Q: The target is acyl-CoA thioesterase from Polyangium: MHEVALSSDRFDKPTGRSSTTFAPPPPPAAARFSVCQEIAVLWGDIDALGHVNNTRYFGWLEETRLVYLRMIGVDLSTGASQTPVLASTSVDFLRPVFWPDSVRVEGKTTRLGRTSLTMDYRVTSVGQQAVVATGSAVVVLLAPNTGRPVPIPDLIRDAIRRLDPDARDTL

The starting minibinder is: MRDYTPYLKNPRKKKFFHRFVQRHGDEVQIEALRIVKERNGGKPIPPKEYRKQALAAFVELMKKLDPELYKEFEEELKK

Here is the predicted structure of the unmutated complex.
């Protein structure tokens, strides 16, 4: 089993030097995820009744996605030759999230295409100790000056294959 | 265990939860989560039960870490 320095327990930024480790692999899970962020539920995230607004989940997914994109070598700077764009995203809400709490957001690539990739997400309430949502996102790389999709560079493609070897490659 | 869930609907009582976080940082809500996890043996908790326990743990921390704020909160509860 490939246990890419299983980042599911790492809540700081995945560093550019961080993925190679000699640590014993974590126990196998029903689903393996290559990126993980633990995010505190903030007082401002809640409505008058203490429920987290459903729109907030997309921000949690976004934060985790940006960490993942950096891990695979996507240049997020304003001068980059290509720009990741979110083409679609969805969340299935399974259980409510309340304040106070933290959420653990895990992500992976499940499909790797020519100009796009699909990520799947699992959101767990730390307080409830249970999955509260699942999600999906399609990311397309665009040329910033034309707005046209561009092929995922080989170096990024290879990084995705190392982190998420089970992803379907639909090139 | 007291159920503080209804106090989230009352602006005068609700503000004490916000003030505690503002004074003491997010660490206080992380500690409340840890208390609830310990009390439940790290097992999954139904959402409504989690909410009740988490708010109760939060008030316990307020009493311990900010007794002055807790006194003001307690006086507001009498109204």
């Amino acid at each position: 089993m490939h246990e890419v320095a299983l980042s599911s327990d790492r809540f700081d930024k995945p560093t550019g030097r961080s993925s190679t480790t000699f640590a014993p692999p974590p126990p196998p899970a029903a689903a393996r995820f290559s990126v993980c962020q633990e995010i505190a539920v903030l007082w401002g995230d809640i409505d008058a009744l203490g429920h987290v607004n459903n729109t907030r989940y997309f921000g949690w997914l976004e934060e985790t996605r940006l960490v993942y994109l950096r891990m695979i070598g996507v240049d997020l700077s304003t001068g980059a030759s290509q720009t990741p764009v979110l083409a679609s995203t969805s969340v299935d809400f399974l259980r409510p999230v309340f304040w106070p709490d933290s959420v653990r957001v895990e992500g992976k690539t499940t499909r790797l295409g020519r100009t796009s990739l699909t990520m799947d997400y699992r959101v767990t309430s730390v307080g409830q100790q249970a999955v509260v949502a699942t999600g999906s996102a399609v990311v397309v790389l665009l040329a910033p000056n034309t707005g046209r999709p561009v092929p995922i560079p080989d170096l990024i493609r290879d990084a995705i294959r190392r982190l998420d070897p089970d992803a379907r490659d639909t090139l | 265990m007291r159920d503080y869930t209804p106090y989230l609907k009352n602006p005068r009582k609700k503000k004490f939860f916000h003030r505690f976080v503002q004074r003491h940082g997010d660490e206080v809500q992380i500690e409340a989560l840890r208390i609830v996890k310990e009390r439940n043996g790290g097992k999954p908790i139904p959402p409504k039960e989690y909410r009740k326990q988490a708010l109760a743990a939060f008030v316990e921390l307020m009493k311990k870490l900010d007794p002055e704020l807790y006194k003001e909160f307690e006086e507001e509860l009498k109204k």

All structures and effects discussed here come from computation, and none from experiment.

Do K9L, Q29L, R51Q and A54T together make this a weaker binder?

A: Yes, it is predicted to be weaker. Binder Q29 hydrogen-bonds to target W99 and the backbones of V41 and D101, whereas leucine only rests against W99. Binder position 51 loses target F98, T54 keeps the contact with target P100, and position 9 has no steady partner either way. The pose also shifts. The lost hydrogen bonds are a plausible cause, but the four changes cannot be separated.

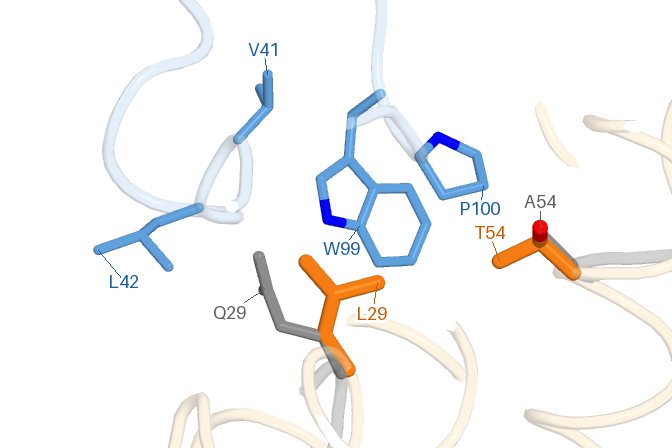
Q29L and A54T near target V41, L42, W99 and P100, with old side chains gray, new ones orange and target residues blue. Dashes in these pictures mark polar contacts in a single prediction; a bond that most other predictions lack is treated as absent in the text.

Q: How does L55Q alter the interaction with the target?

A: The predicted interaction is diminished, so the starting design remains the template. L55, in the binder's fourth helix, lies against target W99, while glutamine only grazes W99 and P100. A polar amide probably suits this ring surface less well.

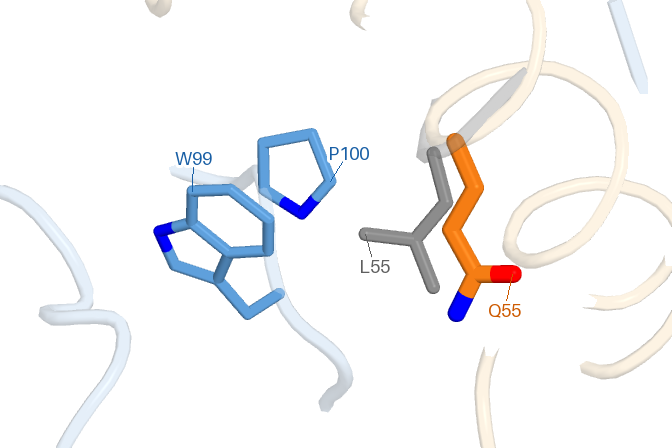
L55Q beside target W99 and P100.

Q: Does Y50R strengthen the binder's hold?

A: No, modelled binding gets weaker. Y50, also in the fourth helix, hydrogen-bonds to the backbone of target P100 and lies against D101, G127 and Q128. Arginine keeps that bond and touches P100 and G127, but loses D101 and Q128. The pose shifts, and binder F17 and V21 leave target W99. The flat ring may fit between these loops better than a flexible chain.

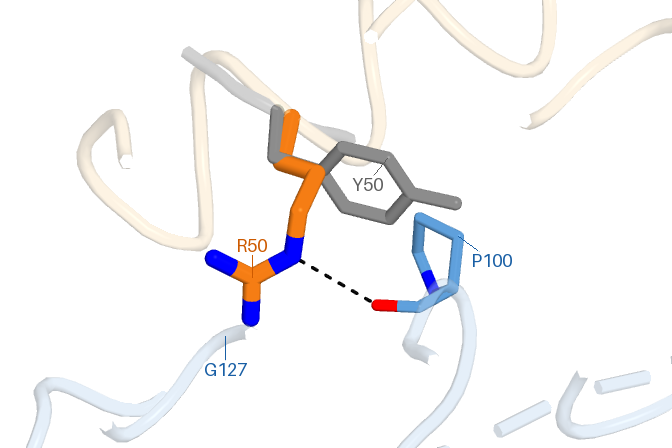
Y50R beside target P100 and G127.

Q: Might the L55F design bind more poorly?

A: Yes, poorer binding is expected. Phenylalanine keeps target W99 and adds P100, so the contacts don't explain the loss. Taken with L55Q, it suggests that shape matters here as well as hydrophobicity.

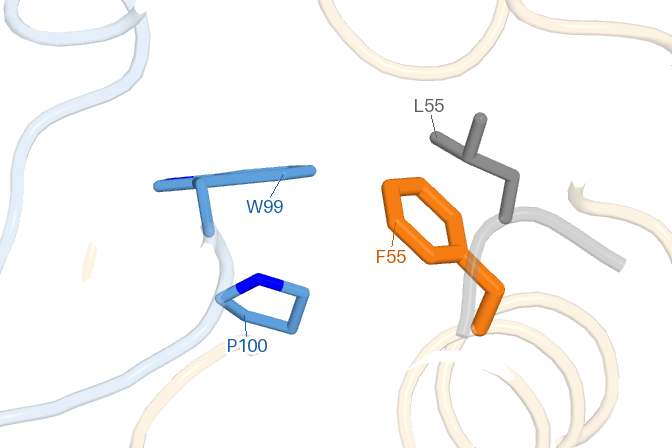
L55F beside target W99 and P100.

Q: I wonder whether Q29D makes this a weaker binder.

A: Not weaker; it is predicted to be far stronger, and becomes the template. In the binder's third helix, aspartate gives up the bonds to the target's V41 and D101 backbones, keeps the one to W99, and gains L42 contact and a bond to the W43 backbone. In the shifted pose, binder H18 hydrogen-bonds to target W43, binder V21 moves onto that residue, and binder L8 reaches target W99. The gain may come from this broader reseating around the two tryptophans.

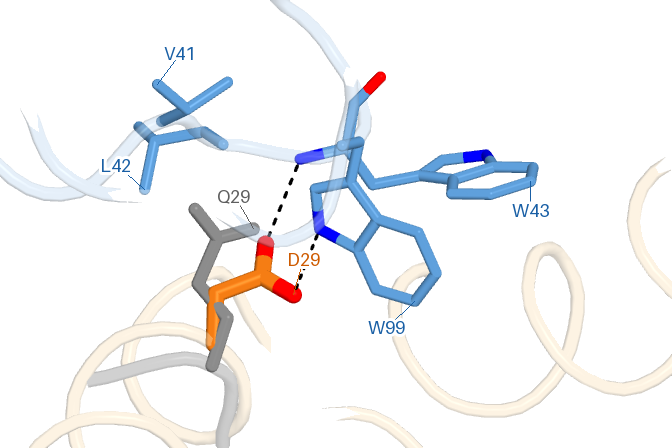
Q29D among target V41, L42, W43 and W99.

Q: State how K14R alters the interaction.

A: The predicted interaction is essentially unaltered, and the template keeps K14. At this second-helix position, both long, positively charged side chains lean against target W43.

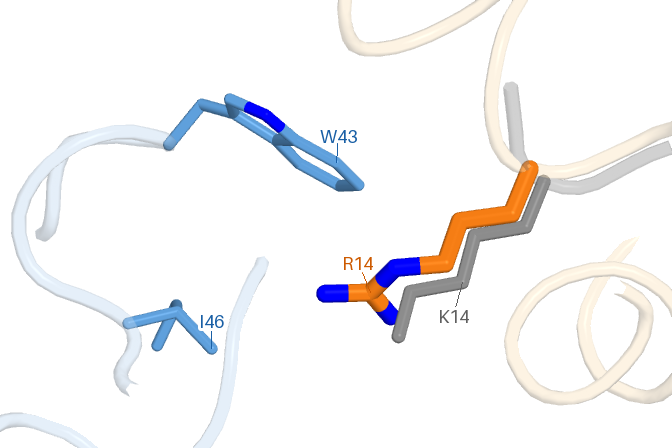
K14R near target W43 and I46.

Q: Do F17E, D26V, Y50R and R51L strengthen the hold?

A: No, predicted binding gets far weaker. In the template, binder F17 touches target W43 and W99, and binder D26 touches target L42. Binder Y50 meets target D101, V126 and G127, while binder R51 bonds to the target's W99 backbone. The new design cannot be placed reliably, so its contacts are unknown. Y50R was unfavorable alone earlier, but its share here is uncertain.

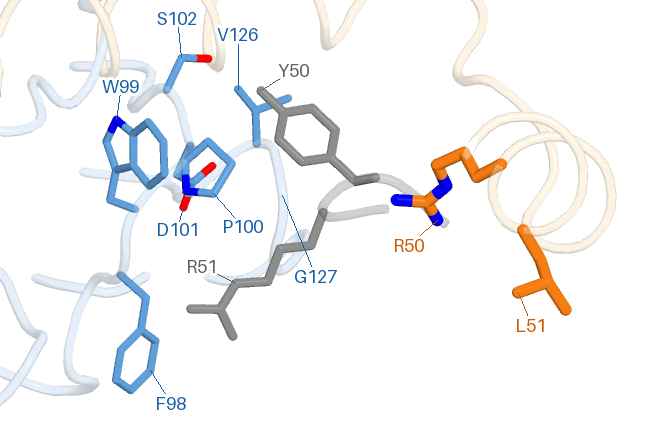
Y50R and R51L overlaid on the template's pose, near target F98, W99, P100, D101, S102, V126 and G127.

Q: Might F58E be expected to bind more poorly?

A: Yes, much poorer binding is expected. F58, in the binder's fourth helix, sits against target W99, and with glutamate no dependable pose emerges. Replacing an aromatic ring with a charge probably removes an important nonpolar contact.

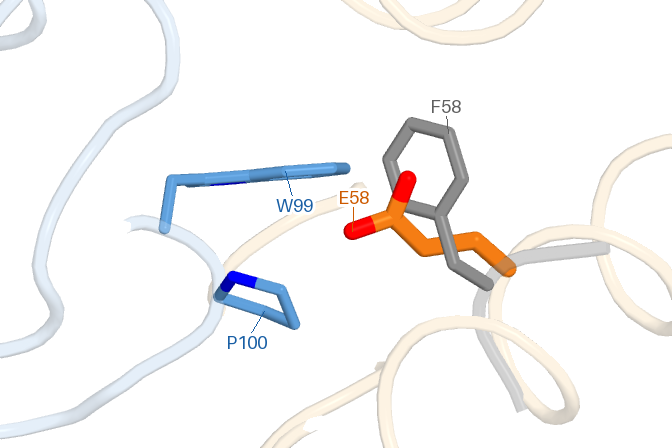
F58E overlaid on the template's pose, near target W99 and P100.

Q: Would K14R, V28P, D29Q and P44Q make a weaker binder?

A: Not weaker; stronger, in fact, by prediction, and all four enter the template. The restored Q29 keeps aspartate's hydrogen bonds to target W99 and the W43 backbone, and lies against L42 and W43, so this arrangement apparently needs no negative charge. In the binder's loop, Q44 settles against target Q129, which proline only brushed. Binder R14 still meets target W43, and binder P28 has no steady contact, though it might influence the shape of the third helix. No single change can take the credit.

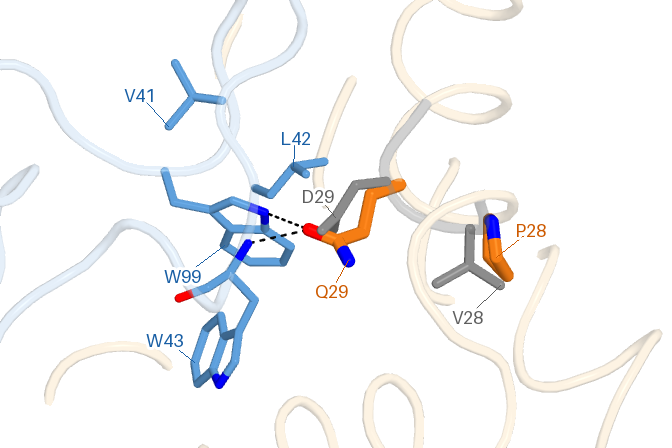
D29Q and V28P near target V41, L42, W43 and W99.

Q: What does D26G do to the interaction?

A: It diminishes the computed interaction. D26, in the binder's third helix, rests on target L42, which glycine hardly reaches. Losing that contact, or loosening the helix, could account for it.

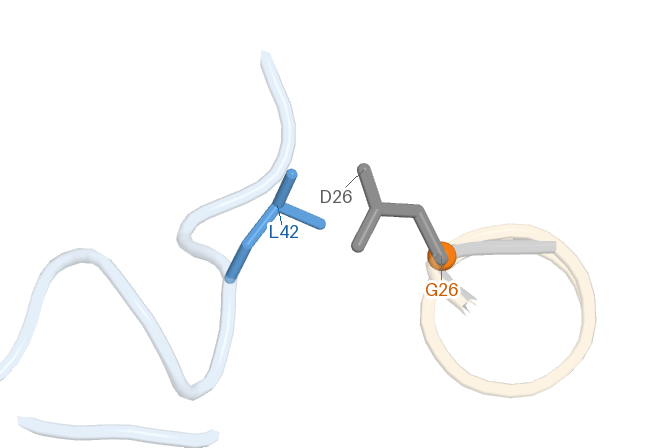
D26G beside target L42.

Q: Do R14M, D26V, Q44H and P47L tighten the hold?

A: No, modelled binding gets far weaker. The first three keep their respective target partners, W43, L42 and Q129. Position 47, in the binder's fourth helix, moves from target Q128 to G127, and binder Y50 even gains contacts. These differences don't explain so large a drop, or single out a change.

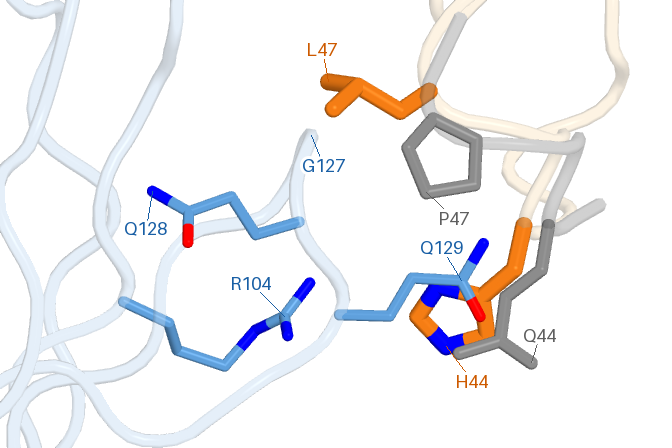
P47L and Q44H near target R104, G127, Q128 and Q129.

Q: Might the D26E design bind more poorly?

A: No, binding is expected to be similar, and D26 stays. Glutamate preserves both the charge and the contact with target L42, so its extra length seems tolerated.

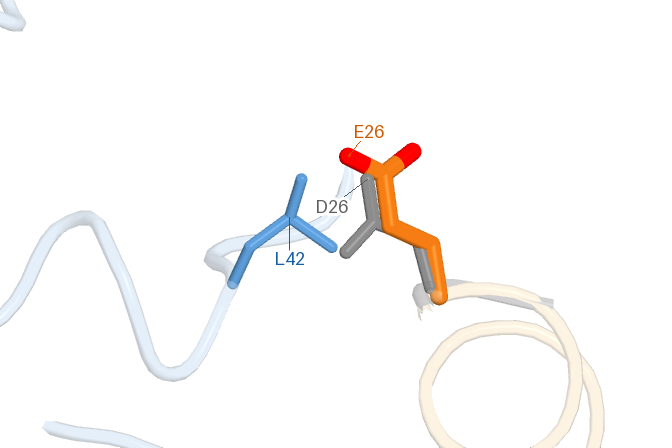
D26E beside target L42.

Q: Can you tell me whether R14A makes a weaker binder?

A: Not weaker, just about equivalent in the prediction, and R14 stays. Alanine nearly loses touch with target W43, suggesting that the long side chain adds little, perhaps because several other binder residues already surround that tryptophan.

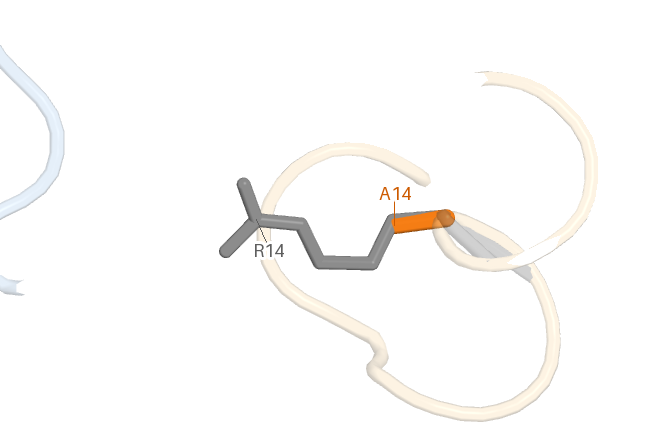
R14A, with no target residue close enough to be drawn.

Q: State how P46A affects the interaction.

A: It leaves the predicted interaction much the same, so the template keeps P46. Both residues only skim target Q129 from the binder's loop, and proline's rigidity appears dispensable here.

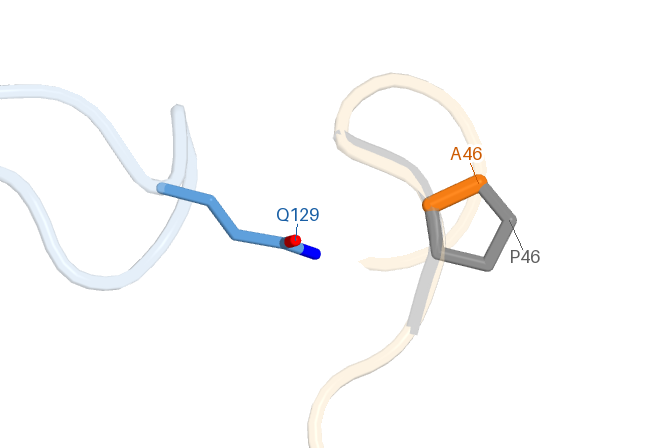
P46A near target Q129.

Q: Does Q44E strengthen the hold?

A: No, computed binding stays roughly where it was, and Q44 remains. Glutamate has nearly glutamine's shape and rests against target Q129 too, with no evident benefit from the charge.

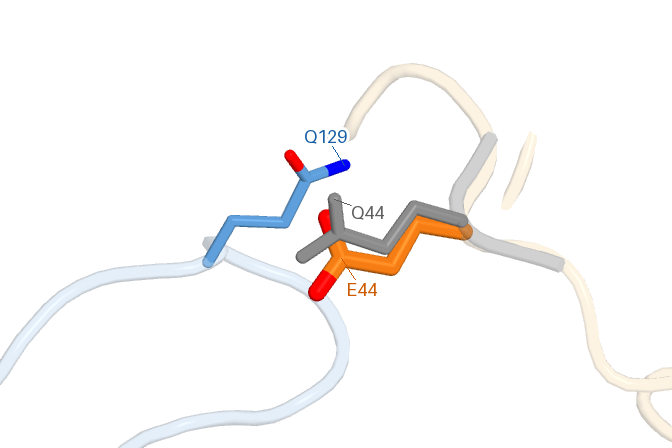
Q44E beside target Q129.

Q: Which design comes out best overall?

A: The current template, which is predicted to bind far better than the start. It differs by K14R, V28P and P44Q, since position 29 has returned to glutamine with a different set of partners.

Its sequence is: MRDYTPYLKNPRKRKFFHRFVQRHGDEPQIEALRIVKERNGGKQIPPKEYRKQALAAFVELMKKLDPELYKEFEEELKK

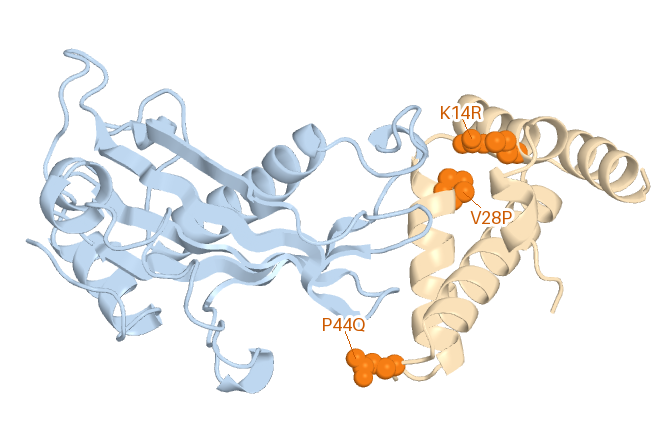
The whole final complex, with the target pale blue, the binder pale orange and side chains that differ from the start as orange spheres.

Q: What does this target want from a binder?

A: The predictions favor covering the target's two tryptophans with mostly nonpolar and aromatic side chains. Binder L8, F17, H18 and V21 gather around target W43, with the histidine adding a hydrogen bond, while binder L8, L55 and F58 meet target W99. Binder position 29 links the two sites through a polar side chain, aspartate or glutamine depending on context, that bonds to target W99 and the W43 backbone.

Around that core, the favored designs place aspartate or glutamate at 26 against target L42, tyrosine at 50 against target V126 and G127, and arginine at 51 on the target's W99 backbone. Binder positions 14, 44 and 46 tolerate the single changes tried.

The predictions disfavor glutamate at 58 especially, and also glutamine or phenylalanine at 55, arginine at 50 and glycine at 26. Valine at 26 appears in two designs predicted to be far weaker, but always alongside other changes, so it is only a suspect.